Student: The target is a biotin/lipoyl-containing protein from Marinilabiliaceae, or possibly one domain of it: MSKDKDLVGFRVQSLEYQTKLTKKFANRQAWKEPNPLEIRSYIPGTIIDIQVEVGQVLKEGDNVLVLQAMKMLNQITMPFDAKVKEIHIKEGDRVPKNELMILLEE

The starting minibinder is: SELERAEREMKELIDAALEFMAVHVKYARRKGRSPSRWMEKQRNTLVENVLKMGKLADKLMKYLERKWKEFLKEVLQ

Predicted starting complex, target first:
Amino acid sequence: MSKDKDLVGFRVQSLEYQTKLTKKFANRQAWKEPNPLEIRSYIPGTIIDIQVEVGQVLKEGDNVLVLQAMKMLNQITMPFDAKVKEIHIKEGDRVPKNELMILLEE
Amino acid sequence: SELERAEREMKELIDAALEFMAVHVKYARRKGRSPSRWMEKQRNTLVENVLKMGKLADKLMKYLERKWKEFLKEVLQ
């Protein structure tokens, strides 16, 4: 909070503050408010195979999709029993890190 | 070097995978479930990926074993 009305100093300080704290706060905020019903890409990659459909009921360990990263095929599986509510990707899509791929419902 | 970059990228993959796993394991445990079968499958996938790294495999396996232990401590506490 500024002690005077120097708008230029406030803007510069605010920009530097936002740069440093946004990285730290974004990391902590995302970690503190994760939605476990969202299956997100944990690495950037290409969607090779989507093995589920909207409305499908799945059990822990069931196959969901294959994500190719680092020349490796990563089989994404169900962490717990749930139903597929929405599918946000298509085969062939390239996704960045933390992209919502599958939305689950209990 | 190419090897140093490949090592760094695999460590980042391991870290990212464990970070996402922690979200789902903590959720399951709060609901009174133990997703041990899923955790074992995920660990085996990470092991398989590390073993494909050729001459880096031994080094990366040590990294994975340490990070796995830390992950279990975090999510089972």

Tutor: All structures and effects on binding discussed here are computed, not measured.

Student: The first design makes the binder edits V23A and S36D. V23 rests against target P34 and P36, while S36 grazes target E60. What happens?

Tutor: It comes out behind the start in the prediction. D36 gains a backbone hydrogen bond to E60, but A23 reaches only P34. Alanine may be too short to cover both proline rings, though either edit could be responsible.

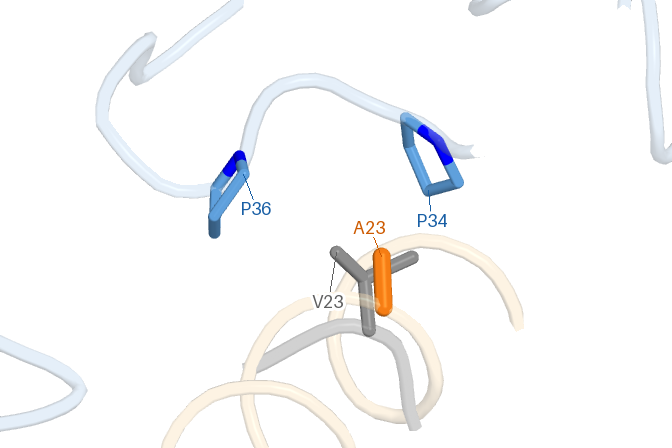
V23A is shown near target P34 and P36, with the old side chain gray, the new one orange and target residues blue. Only one of the repeated predictions is pictured each time, with dashes for its possible hydrogen bonds; the text counts only contacts that most of the models share.

Student: What about E9S with Y27P? E9 lies against target M70, and Y27 contacts target P36 and F80 and hydrogen-bonds to E106.

Tutor: The calculation disfavors the pair. S9 keeps M70, but P27 retains only P36, and the binder shifts. Proline lacks tyrosine's reach and hydroxyl, and probably strains the first helix.

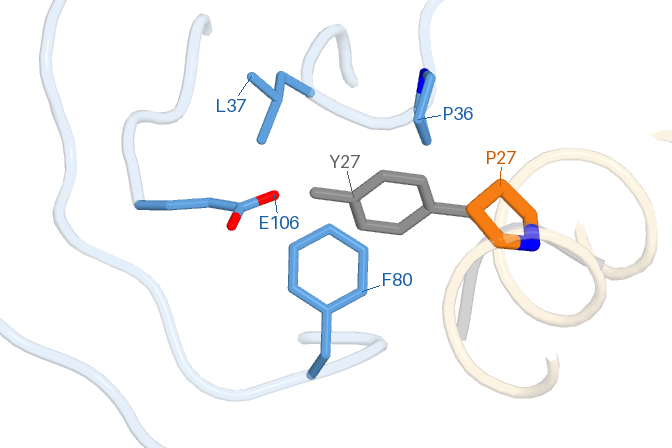
Y27P is shown with target P36, L37, F80 and E106.

Student: And F20V with V23Y? F20 sits against target R40, S41, Y42 and N98, and V23 against the two prolines.

Tutor: This design is inferior by the score. V20 only brushes Y42, and Y23 touches P34 but not P36. Moving the aromatic bulk one turn along the helix apparently fits neither site.

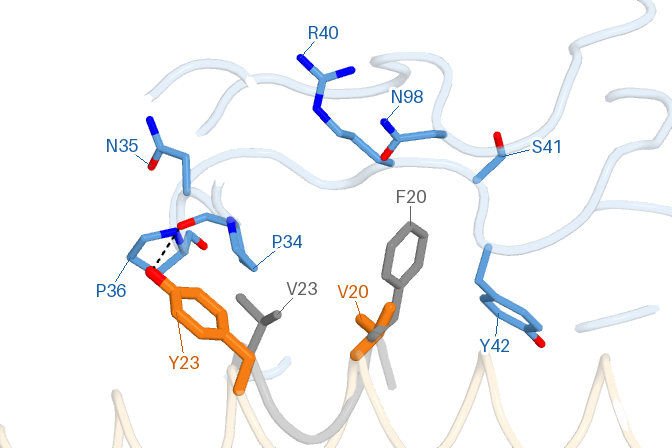
F20V and V23Y are shown with target P34, P36, R40, S41, Y42 and N98.

Student: Suppose that same F20 is edited alone, as F20M.

Tutor: The modelled interface improves, making this the best design so far. M20 lies against target Y42, and binder L13 now meets that ring too. Flexible, nonpolar methionine may let the helix settle there, although its own contacts do not explain the gain.

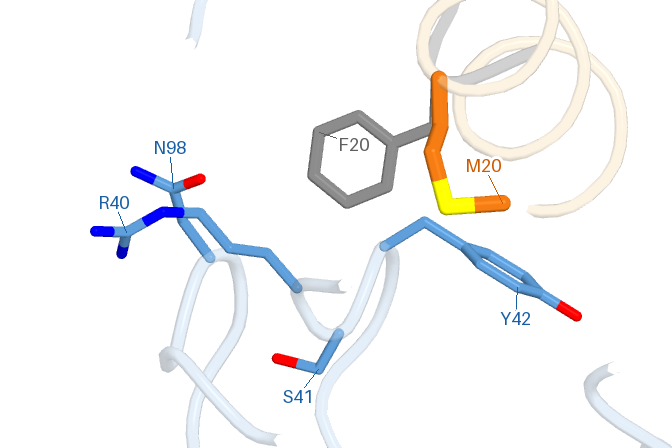
F20M is shown with target R40, S41, Y42 and N98.

Student: With M20 carried forward, how do H24V and K41N fare? H24 touches target P36 and P79 and hydrogen-bonds to the P36 backbone. K41 bonds to the backbone of target G61.

Tutor: They come out far behind in the prediction. V24 touches P79 and F80 but has no polar group for the bond, and the shorter N41 makes no lasting contact. Binder S36 also loses a backbone bond to target E60. Both helices give up hydrogen bonds, which may explain so large a drop.

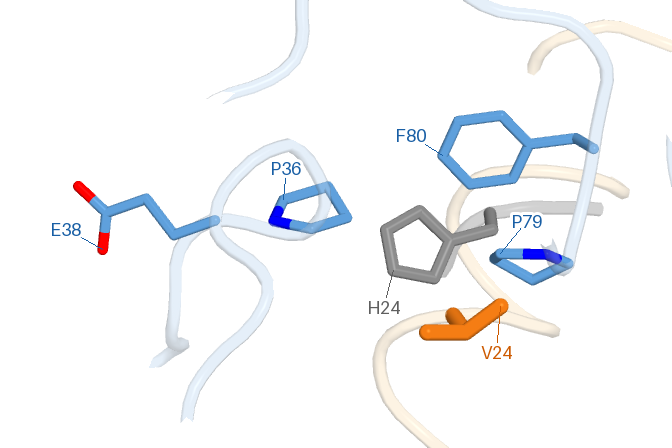
H24V is shown with target P36, E38, P79 and F80.

Student: Next come L13E and R37M. L13 nestles against target Y42 and I43, and R37 makes a backbone hydrogen bond to target E60.

Tutor: The modelled interface deteriorates sharply. E13 sits against target I43 and M72, probably a costly, greasy setting for a charge. M37 scarcely reaches E60, and both it and binder S36 lose their bonds there. The two effects cannot be separated.

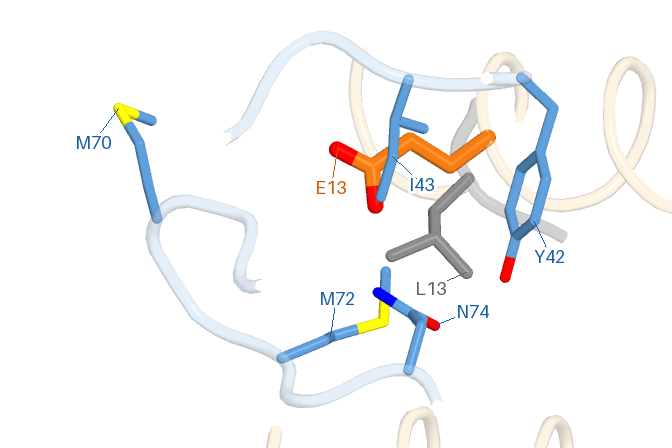
L13E is shown with target Y42, I43, M70, M72 and N74.

Student: What do M10A and V23T do? M10 leans on target M70 and M72, and V23 on target P34 and P36.

Tutor: The result is inferior by the score. A10 loses both methionines, presumably through lack of length. T23 keeps only P34, as alanine and tyrosine did. That suggests valine fits here, but each replacement came with another edit.

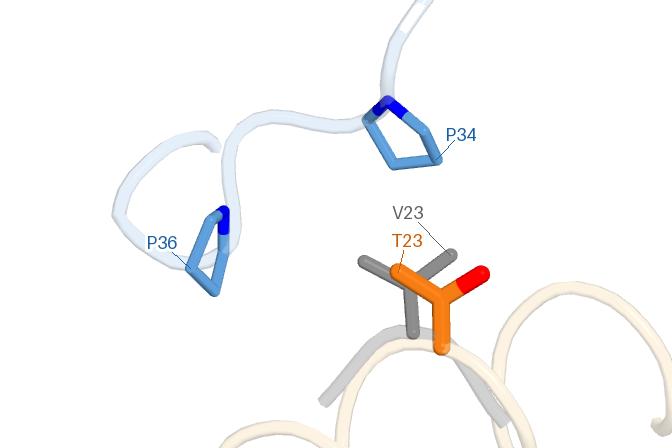
V23T is shown with target P34 and P36.

Student: How about M20E alone, where methionine touches target Y42?

Tutor: It is disfavored by the calculation. E20 hydrogen-bonds to the backbone of target R40 but gives up Y42. The bond probably cannot repay the loss of nonpolar contact and the cost of partly burying a charge.

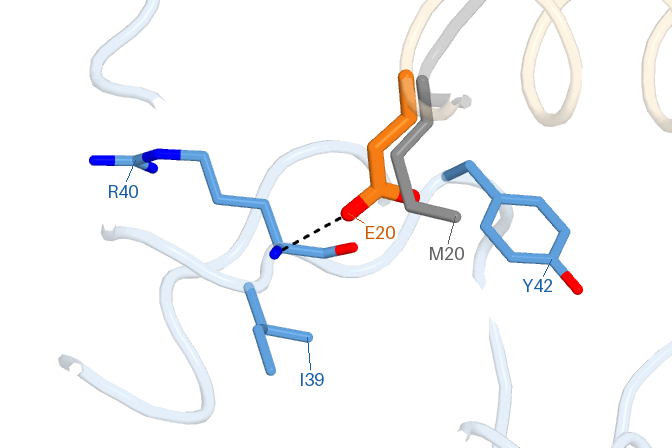
M20E is shown with target I39, R40 and Y42.

Student: And M20Y, at that same contact with Y42?

Tutor: It comes out about level in the prediction, so M20 stays. Y20 holds on to target Y42, while binder L13 lets go of it. The site seems to accept either a ring or a flexible nonpolar chain.

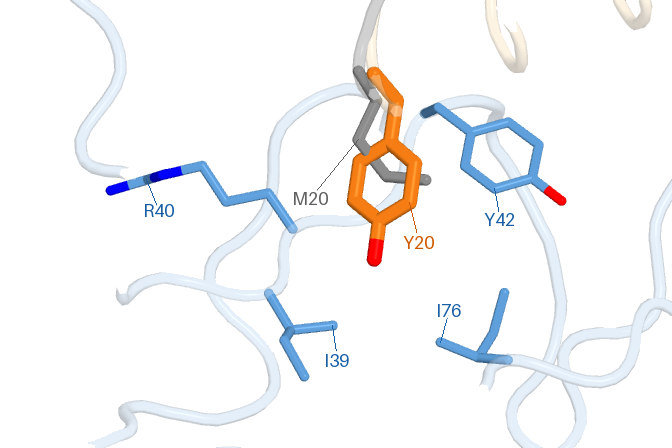
M20Y is shown with target I39, R40, Y42 and I76.

Student: Consider Y27I with K52V. Y27 now lies against target P36, L37 and F80, while K52 skims target M72.

Tutor: The modelled interface deteriorates. I27 touches target E33 instead, and V52 has no stable partner. Binder L13 and A16 also lose target Y42, and V23 loses P36. Tyrosine's broad ring may help seat the whole helix, though K52V could contribute.

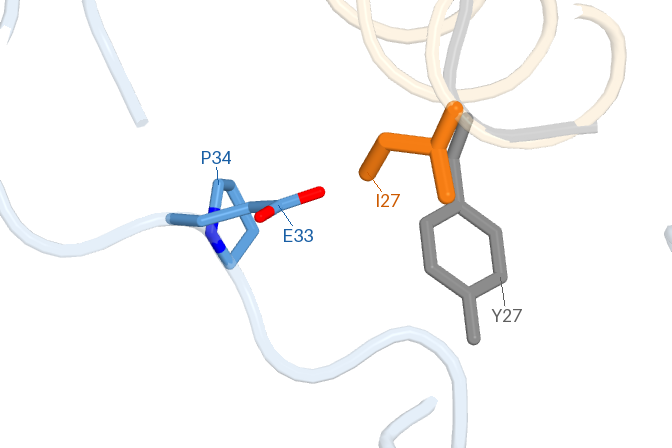
Y27I is shown near target E33 and P34, with the old binder laid onto the new pose.

Student: What of R37P with N49S? R37 has its backbone bond to target E60, and N49 touches target M72 and hydrogen-bonds to N74.

Tutor: This design falls behind in the prediction. S49 keeps M72 but seems too short to bond with N74. Proline has no backbone NH to donate, which may be why P37 loses the E60 bond. Binder S36 loses its own as well.

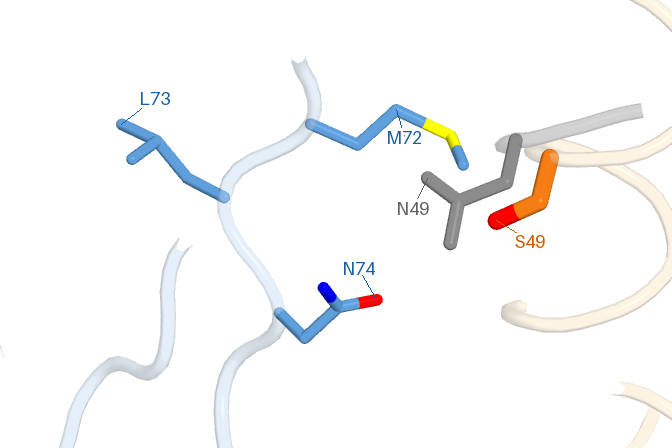
N49S is shown with target M72, L73 and N74.

Student: Now take W38F and T45V. W38 contacts target E60, T77, M78 and P79, with hydrogen bonds to T77 and a backbone bond to E60. T45 has no consistent partner.

Tutor: The pair is far superior by the score and becomes the best design so far. F38 loses the T77 bonds but keeps the rest, while V45 settles against target N74 and Q75. Binder K41 gains contact with T77, and binder H24 and Q42 bond to the backbones of target E38 and Q75, respectively. A smaller ring and a methyl replacing a hydroxyl may let the second helix sit closer, but neither edit can take sole credit.

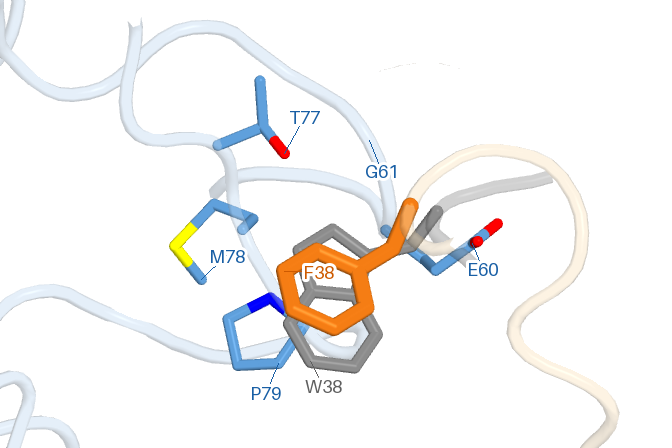
W38F is shown with target E60, G61, T77, M78 and P79.

Student: Keeping F38 and V45, what does S34A do? S34 is in the binder's loop, without steady target contact.

Tutor: The modelled interface is essentially unchanged, and the edit is not kept. A34 finds no partner either, so the hydroxyl probably matters little.

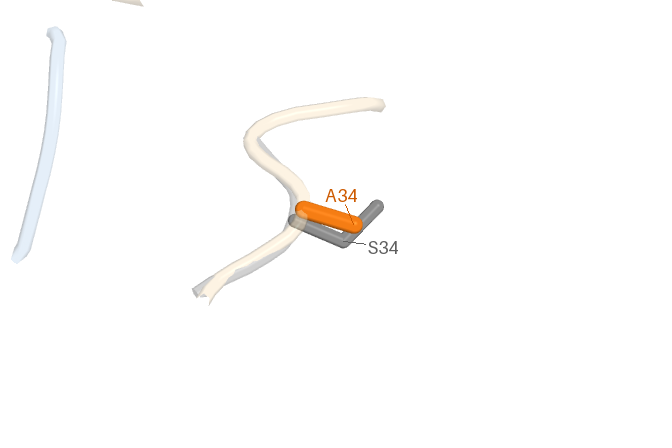
S34A is shown, with no target residue close enough to be drawn.

Student: And S34A together with P35V, whose proline rests on target E60?

Tutor: The calculation has no real preference, so the loop stays as it was. Both new residues graze target E60 and P79, and binder R33 gains a hydrogen bond to the backbone of target D81. These positions appear tolerant.

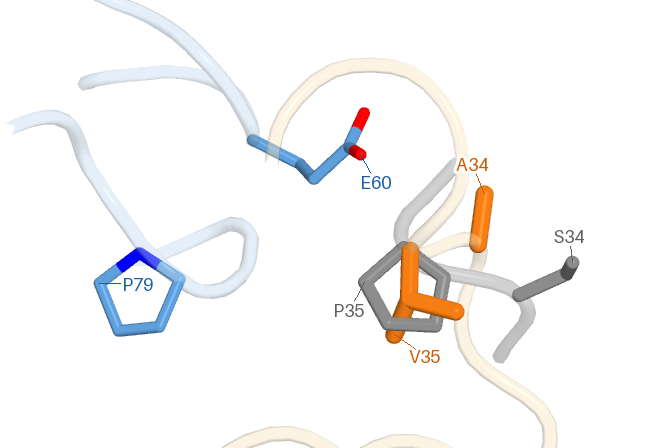
S34A and P35V are shown with target E60 and P79.

Student: How do V45P and K52D fare? V45 meets target N74 and Q75, and K52 lightly touches target M72.

Tutor: They are disfavored by the calculation. Neither new residue holds a contact, and binder M53 loses M72. Proline likely distorts the second helix, although the charge reversal may also matter.

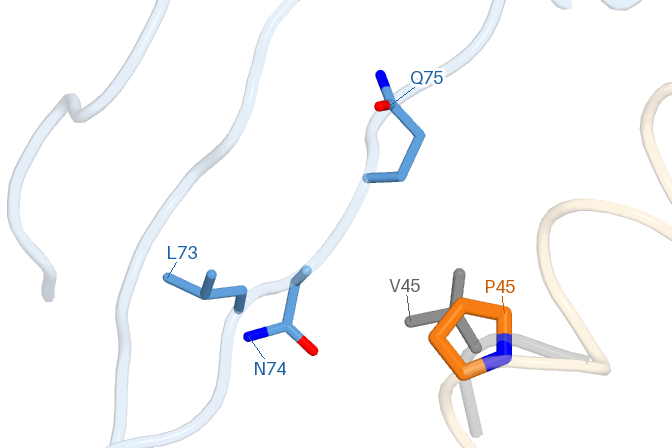
V45P is shown with target L73, N74 and Q75.

Student: What about A16G with M20F? A16 touches target Y42, and M20 currently touches target R40 and Y42.

Tutor: This design comes out ahead in the prediction, and both edits are kept. G16 only brushes Y42, while F20 lies against target I39, Y42 and I76, a more hydrophobic setting than it had at the start. Phenylalanine trailed methionine earlier, so context evidently matters. Removing the methyl at 16 may make room, but the edits at 38 and 45 could also play a part.

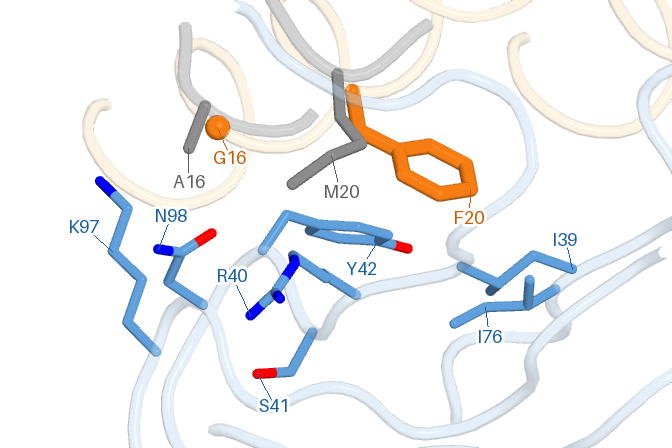
A16G and M20F are shown with target I39, R40, Y42 and I76.

Student: Which design is best overall?

Tutor: That one. It differs from the start by A16G, W38F and T45V, and is far superior by the score, with a confidently predicted interface. Its sequence is: SELERAEREMKELIDGALEFMAVHVKYARRKGRSPSRFMEKQRNVLVENVLKMGKLADKLMKYLERKWKEFLKEVLQ

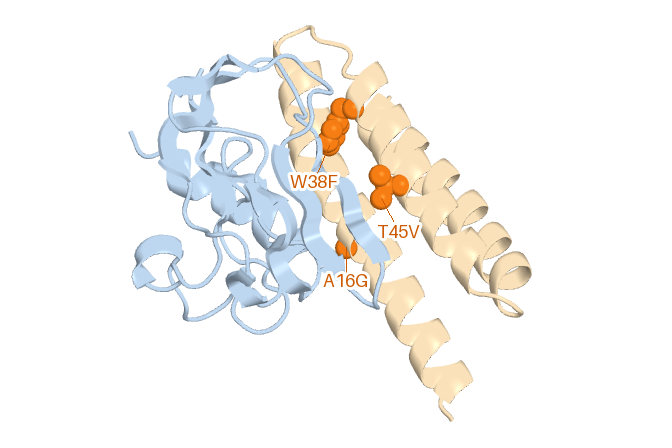
The final complex shows the target in pale blue and the binder in pale orange, with side chains that differ from the start as orange spheres.

Student: What does this target want from a binder?

Tutor: On the first helix, the predictions favor nonpolar side chains: M10 against target M70 and M72, L13 against I43, and V23 across P34 and P36. Position 20 suits a sizeable, mostly nonpolar residue against target Y42, best as phenylalanine alongside G16. Binder H24 bonds to the target P36 backbone, and Y27 covers F80 and bonds to E106, which also forms salt bridges with binder K31 and R33.

On the second helix, they favor F38 against target T77, M78 and P79, paired with V45 against N74 and Q75. Polar contacts surround these, with the backbone of binder residues 36 to 38 bonding to target E60, K41 to G61, Q42 to Q75 and T77, and N49 to N74.

They disfavor negative charge at 13 or 20, proline at 27, 37 or 45, and shorter side chains that give up the contacts at 10, 24, 41 or 49. Apart from position 20, those warnings rest on paired edits, so they point to likely causes only.